Engineer: The target is a lagomorph KH-like RNA-binding domain-containing protein: AMAMSTLSQQPWWMVPENFDTPMVVYLEEEQEEQIFGHNDAHLRCIEVHSQTLIQLESWFTARGQTRVTIVGPPRARQWLMDMICSVGSPDSCIRTRGRKMLQRVQSRPLTEDDLAVPCRVRPDTSC

The starting minibinder is: NEEEKEEKLQKLKSMLKAAEKPLEYLAEEISSSSSSSIKAIESLSEELEELEEKYAEIVENGDDDPDEFEEELQSFFEKIAEEQQ

This is the structural model for those sequences.
């Protein structure tokens, strides 16, 4: 059967499974500002470009950390988690890659090619 | 079974929050839309408020059926998708 391109597209939130396995990470205030901007100014842009929902719960821990919860398509959730963890990495090579990922999602919607890359740095190899 | 119920309630909360975003974006994009489009968005916003109240009742009472509520949310998403078309 021939696919109808306009009728076959669904928003990511129409797929119930996209809400089943949220990804969670805790960020310090500096990390939150680094990723989402001053007063979370870039949150909406990142959500739209990655087709996810990102929940920020400030002062979630006693030490003032923000809990970040990500729901959305599995590849998009993982890509965002990789970006967030990379930006906060103590390794400067990984951190540089994370900042490039951040810049990419802020400037343009993620493509299938962006999401198809499984891991830019293997766990058992250095960068 | 209490752990599964908590996981379900978190899923429902995420779905409710997700629904807020497309409605917010639609409202911001409509600057000179027809009166029927504005009324449809207002109706969807009212329905979302009712769903949020129902969610709060499910959290407080624990007797309501969260699976049935999830079906209501899925139907609501379909209404939103129709307005985006």
């Amino acid at each position: 059967a021939m696919a109808m391109s306009t009728l076959s597209q669904q928003p990511w939130w129409m797929v119930p499974e996209n809400f089943d396995t949220p990804m969670v990470v805790y960020l310090e205030e500096e990390q939150e500002e680094q990723i989402f901007g001053h007063n979370d100014a870039h949150l909406r842009c990142i959500e739209v470009h990655s087709q996810t929902l990102i929940q920020l719960e400030s002062w979630f821990t006693a030490r003032g950390q923000t809990r970040v919860t990500i729901v959305g398509p599995p590849r998009a959730r993982q890509w965002l988690m990789d970006m967030i963890c990379s930006v906060g990495s103590p390794d400067s090579c990984i951190r540089t890659r994370g900042r490039k990922m951040l810049q990419r999602v802020q400037s343009r919607p993620l493509t299938e090619d962006d999401l198809a890359v499984p891991c830019r740095v293997r766990p058992d190899t250095s960068c | 079974n209490e752990e599964e119920k908590e996981e379900k309630l978190q899923k429902l909360k995420s779905m409710l929050k997700a629904a807020e975003k497309p409605l917010e974006y639609l409202a911001e994009e409509i600057s000179s839309s027809s009166s029927s489009s504005i009324k449809a968005i207002e109706s969807l916003s009212e329905e979302l408020e009712e769903l949020e109240e129902k969610y709060a009742e499910i959290v407080e009472n624990g007797d309501d059926d969260p699976d049935e509520f999830e079906e209501e949310l899925q139907s609501f998403f379909e209404k939103i998708a129709e307005e985006q078309q």

Analyst: All structures and binding outcomes here are computed rather than measured.

Engineer: The first step is K11N+F77V+A81W. Binder Lys11 touches target Phe19 and salt-bridges Asp20, Phe77 rests against target Trp13 and Phe19, and Ala81 meets Trp13. How do you characterise the outcome?

Analyst: Predicted binding is impaired, with no reliable pose. Losing the charge, shrinking an aromatic or crowding Trp13 could each be responsible.

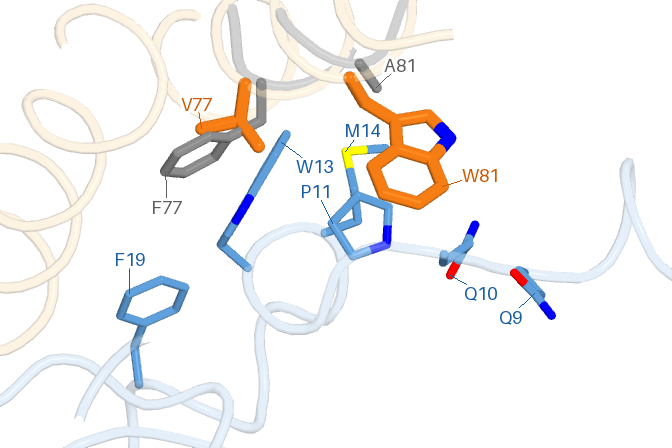
A81W and F77V overlaid on the earlier pose near target Trp13, Met14 and Phe19, with old side chains gray, new ones orange and target residues blue. Only one of the repeated predictions is pictured each time, with dashes for its possible hydrogen bonds; the description keeps to bonds found in a majority of the models.

Engineer: Binder Ala18, in helix 1, touches target Phe19. Is A18Q predicted to bind better?

Analyst: No, worse, and its placement is uncertain. A longer polar side chain may fit poorly in this design.

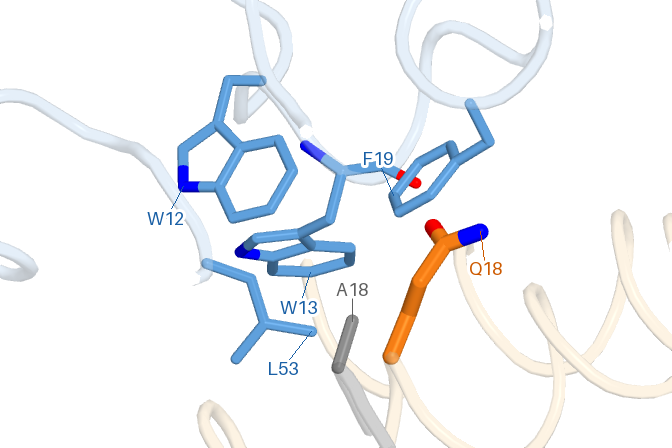
A18Q beside target Trp12, Trp13, Phe19 and Leu53.

Engineer: Binder Tyr25 lies against target Arg44 and Val48. Does Y25W bind less or more avidly?

Analyst: About equally, by prediction. Tryptophan keeps Arg44 but loses Val48; either ring probably suits arginine's flat, charged end.

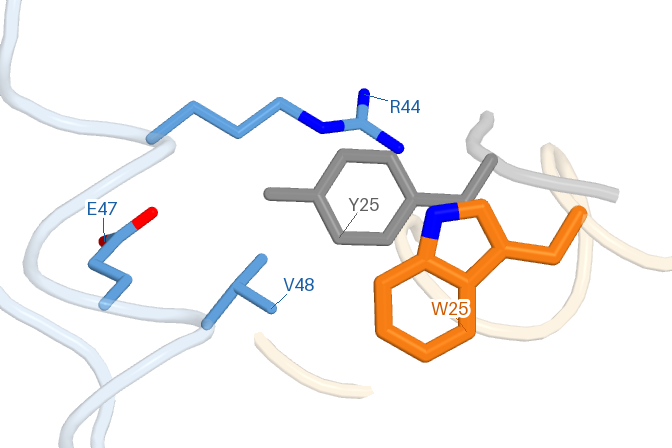
Y25W beside target Arg44, Glu47 and Val48.

Engineer: Characterise A81S, which replaces the helix 3 alanine against target Trp13.

Analyst: Predicted binding is unchanged. Serine only grazes target Trp13 and Met14, while binder Ser14 reaches target Val71. Another small residue seems tolerable here.

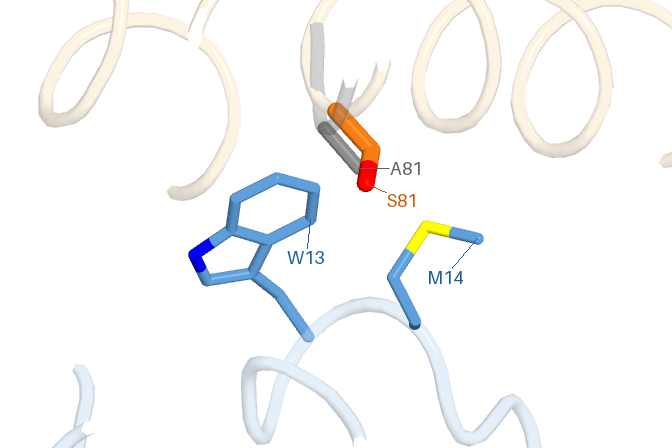
A81S beside target Trp13 and Met14.

Engineer: Is A18D, changing the alanine against target Phe19, predicted to bind better?

Analyst: No, worse, without a dependable pose. Burying a carboxylate among hydrophobic residues is probably costly. The starting design remains the running best.

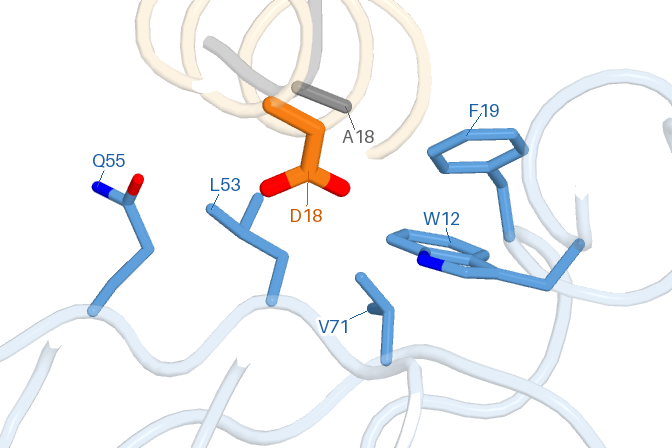
A18D overlaid on the earlier pose near target Trp12, Phe19 and Leu53.

Engineer: Binder Pro22 touches target Trp13 from helix 1. Does P22L bind less or more avidly?

Analyst: Far more avidly, the predictions say, so it becomes the running best. Leucine meets target Trp13 and Leu53. Binder Lys21 gains a hydrogen bond to the target's Ile54 backbone, and Tyr25 gains one to target Glu47. Leucine likely adds hydrophobic coverage and steadies the helix by restoring the backbone NH that proline lacks.

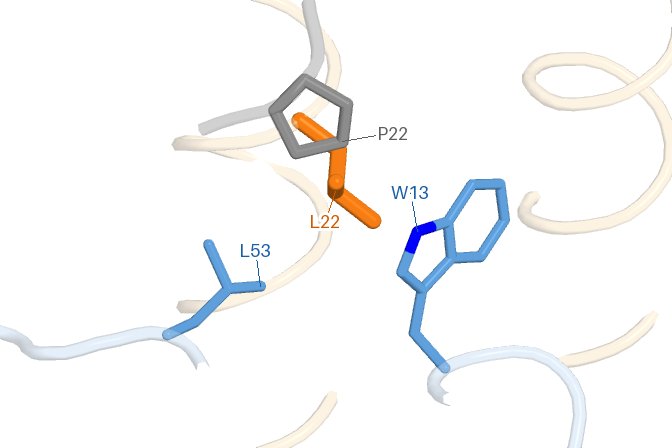
P22L near target Trp13 and Leu53, with the old binder overlaid on the new pose.

Engineer: With Leu22 in place, how do you characterise A18Q, replacing the alanine that faced target Phe19?

Analyst: Predicted binding improves, and the substitution is kept. Glutamine spans target Trp12, Trp13 and Phe19. Binder Lys17 gains contact with target Leu53 and Lys21 with Glu47, while binder Lys13 no longer sits near the like-charged target Arg67. Contacts from binder Leu22 to target Leu53 and from Glu78 to target Met14 disappear. Since this substitution hurt earlier, Leu22 presumably positions the helix so that glutamine fits.

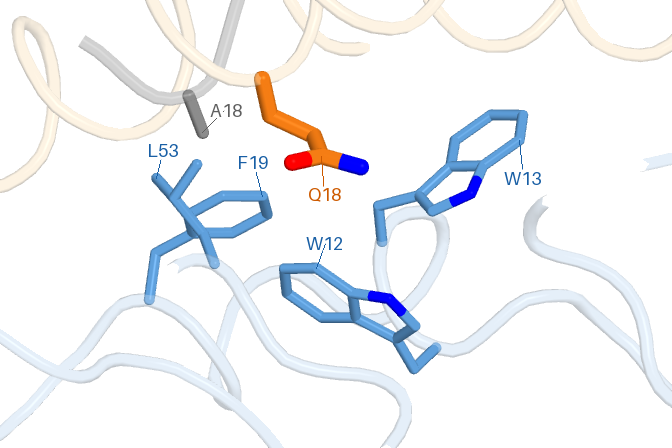
A18Q beside target Trp12, Trp13, Phe19 and Leu53.

Engineer: Binder Phe77 covers target Trp13 and Phe19. Is F77N predicted to bind better?

Analyst: No, worse. Asparagine still touches Trp13 and hydrogen-bonds to its backbone, but loses Phe19, and binder Gln84 leaves Trp13. The polar bond apparently cannot replace aromatic packing.

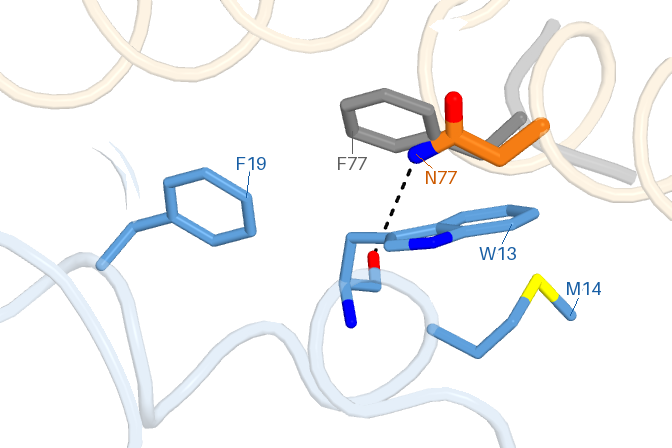
F77N beside target Trp13, Met14 and Phe19.

Engineer: Binder Ser14 hydrogen-bonds to target Gln55. Does S14A bind less or more avidly?

Analyst: Equally avidly, as modelled. Alanine only brushes target Phe19, Leu53, Gln55 and Val71, so the hydrogen bond seems dispensable.

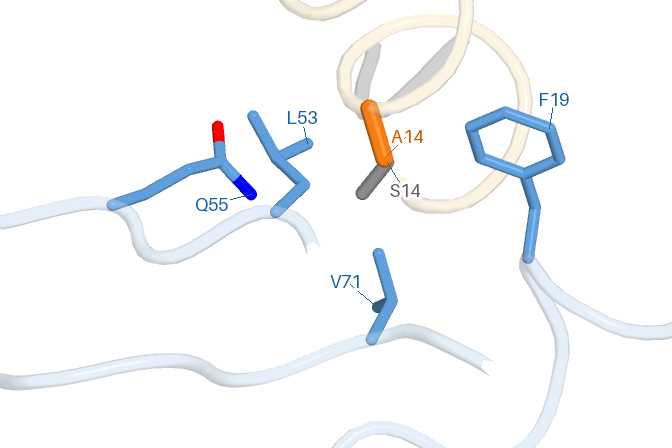
S14A beside target Phe19, Leu53, Gln55 and Val71.

Engineer: Characterise Q18V, replacing the glutamine against target Trp12, Trp13 and Phe19.

Analyst: Predicted binding is severely impaired. Valine keeps Trp12 and Phe19 and adds target Leu53 and Val71, but misses Trp13. Binder Lys17 and Lys21 lose their packing against target Leu53 and Glu47 respectively, although Glu78 regains target Met14. A short, branched side chain may unsettle the helix; hydrophobicity alone seems insufficient.

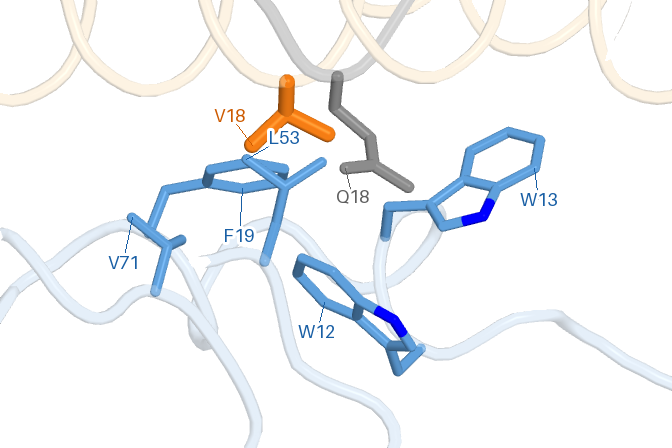
Q18V beside target Trp12, Trp13, Phe19, Leu53 and Val71.

Engineer: Next is K21E+Y25D+F77I. Binder Lys21 salt-bridges target Glu47, touches Leu53 and bonds to the Ile54 backbone. Tyr25 meets target Met2 and Arg44, and Phe77 meets Trp13 and Phe19. Is this variant predicted to bind better?

Analyst: No, far worse, with no trustworthy pose. New acids near target Glu47 may be repelled, and two aromatic rings are gone, but the effects cannot be separated.

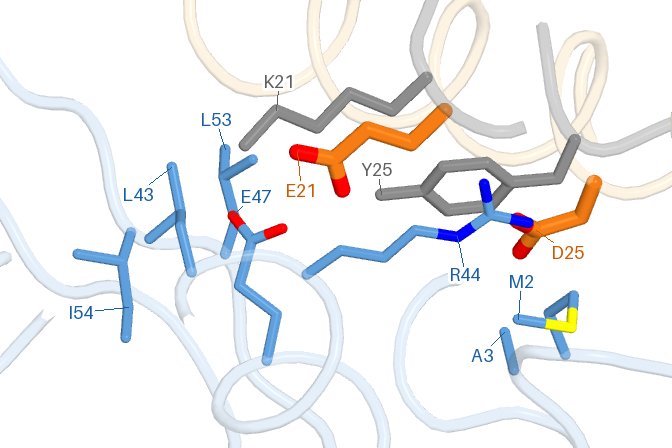
K21E and Y25D overlaid on the earlier pose near target Arg44, Glu47, Leu53 and Ile54.

Engineer: Consider Y25W+D64Q+Q74M. Binder Tyr25 touches target Met2 and Arg44, Asp64 sits in a loop without stable target contact, and Gln74 touches target Pro16. Is binding less or more avid?

Analyst: More avid, by prediction, and all three substitutions enter the running best. Trp25 lies against target Arg44 and Val48, Met74 reaches target Met14 as well as Pro16, and Gln64 still makes no lasting contact. Extra nonpolar packing may help, but Y25W alone was neutral in the starting design, and no single substitution can take the credit.

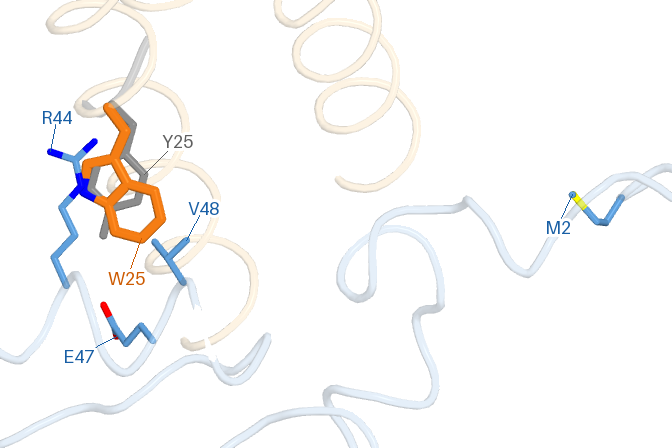
Y25W beside target Met2, Arg44, Glu47 and Val48.

Engineer: Binder Ile38, in helix 2, has no persistent target contact. How do you characterise I38A?

Analyst: Predicted binding is unchanged. Alanine also stays clear of the target, which probably explains it.

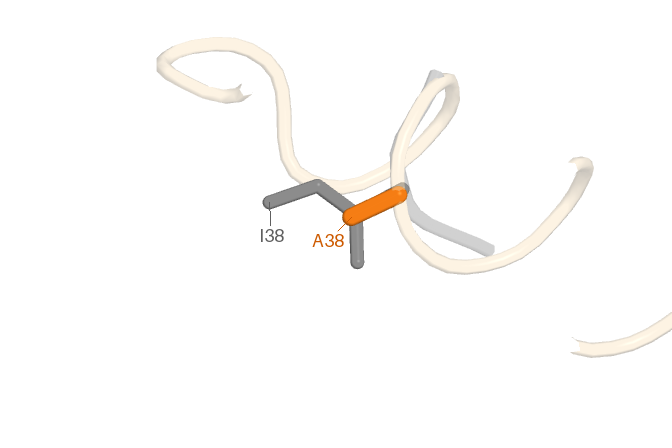
I38A, with no target residue close enough to draw.

Engineer: In Q10K+M15L+F77W, binder Gln10 has no regular target contact, Met15 touches target Phe19, and Phe77 touches Trp13 and Phe19. Is this variant predicted to bind better?

Analyst: No, far worse, and no pose is reliable. Branched leucine or bulkier tryptophan might disrupt the fit around Phe19, though a role for the lysine cannot be excluded.

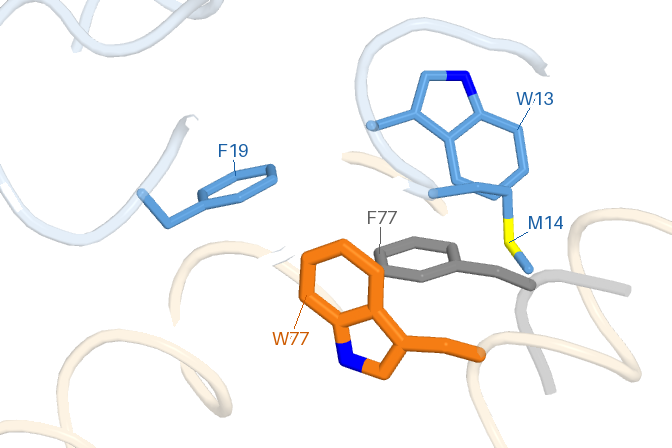
F77W beside target Trp13, Met14 and Phe19.

Engineer: Binder Lys17 rests against target Leu53 and Gln55. Does K17V bind less or more avidly?

Analyst: About equally, in the predictions. Valine keeps both contacts, suggesting that lysine's hydrocarbon stem matters more here than its charge.

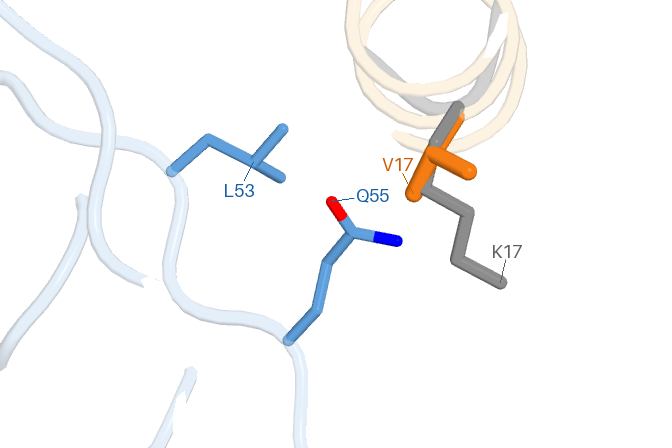
K17V beside target Leu53 and Gln55.

Engineer: Characterise E70Y, changing a helix 3 glutamate that just skims target Pro16.

Analyst: Predicted binding is impaired. Tyrosine does settle against Pro16, so the contacts leave the decline unexplained.

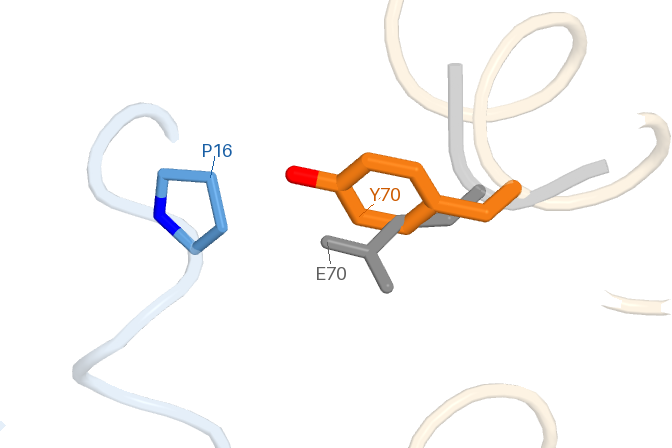
E70Y beside target Pro16.

Engineer: Which design is best overall?

Analyst: The one carrying A18Q+P22L+Y25W+D64Q+Q74M. It is predicted to bind far better than the start, with a confidently modelled interface: NEEEKEEKLQKLKSMLKQAEKLLEWLAEEISSSSSSSIKAIESLSEELEELEEKYAEIVENGDQDPDEFEEELMSFFEKIAEEQQ

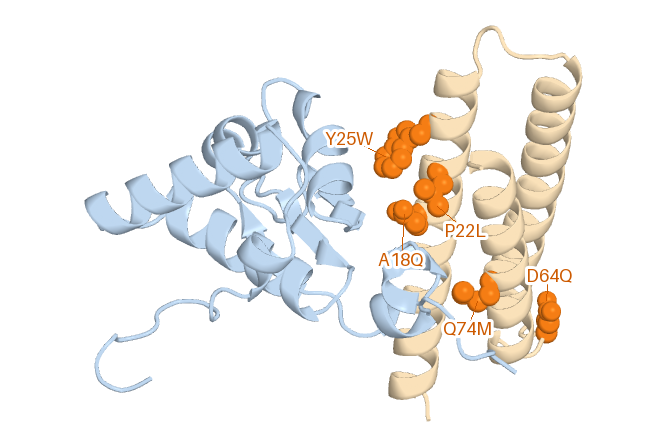
The whole final complex, with the target pale blue, the binder pale orange and side chains that differ from the start as orange spheres.

Engineer: What does this target want from a binder?

Analyst: The predictions favor covering target Trp12, Trp13 and Phe19 with binder helices 1 and 3. On the binder, that means leucine rather than proline at 22, glutamine at 18 once Leu22 is present, and phenylalanine at 77, supported by Met15 and a small residue at 81. Met74 adds nonpolar contact with target Met14 and Pro16, though it is never tested alone.

Around that core, the favored design pairs binder Lys11 with target Asp20, Lys21 with target Glu47, and Glu28 and Glu29 with target Arg44, which also meets an aromatic ring at binder position 25. Binder positions 14, 17 and 38 tolerate the substitutions tried.

The predictions disfavor aspartate or valine at binder position 18, asparagine at 77 and tyrosine at 70. Acids at 21 and 25, and other replacements for Phe77, also warrant caution, although they fare badly only in combined substitutions.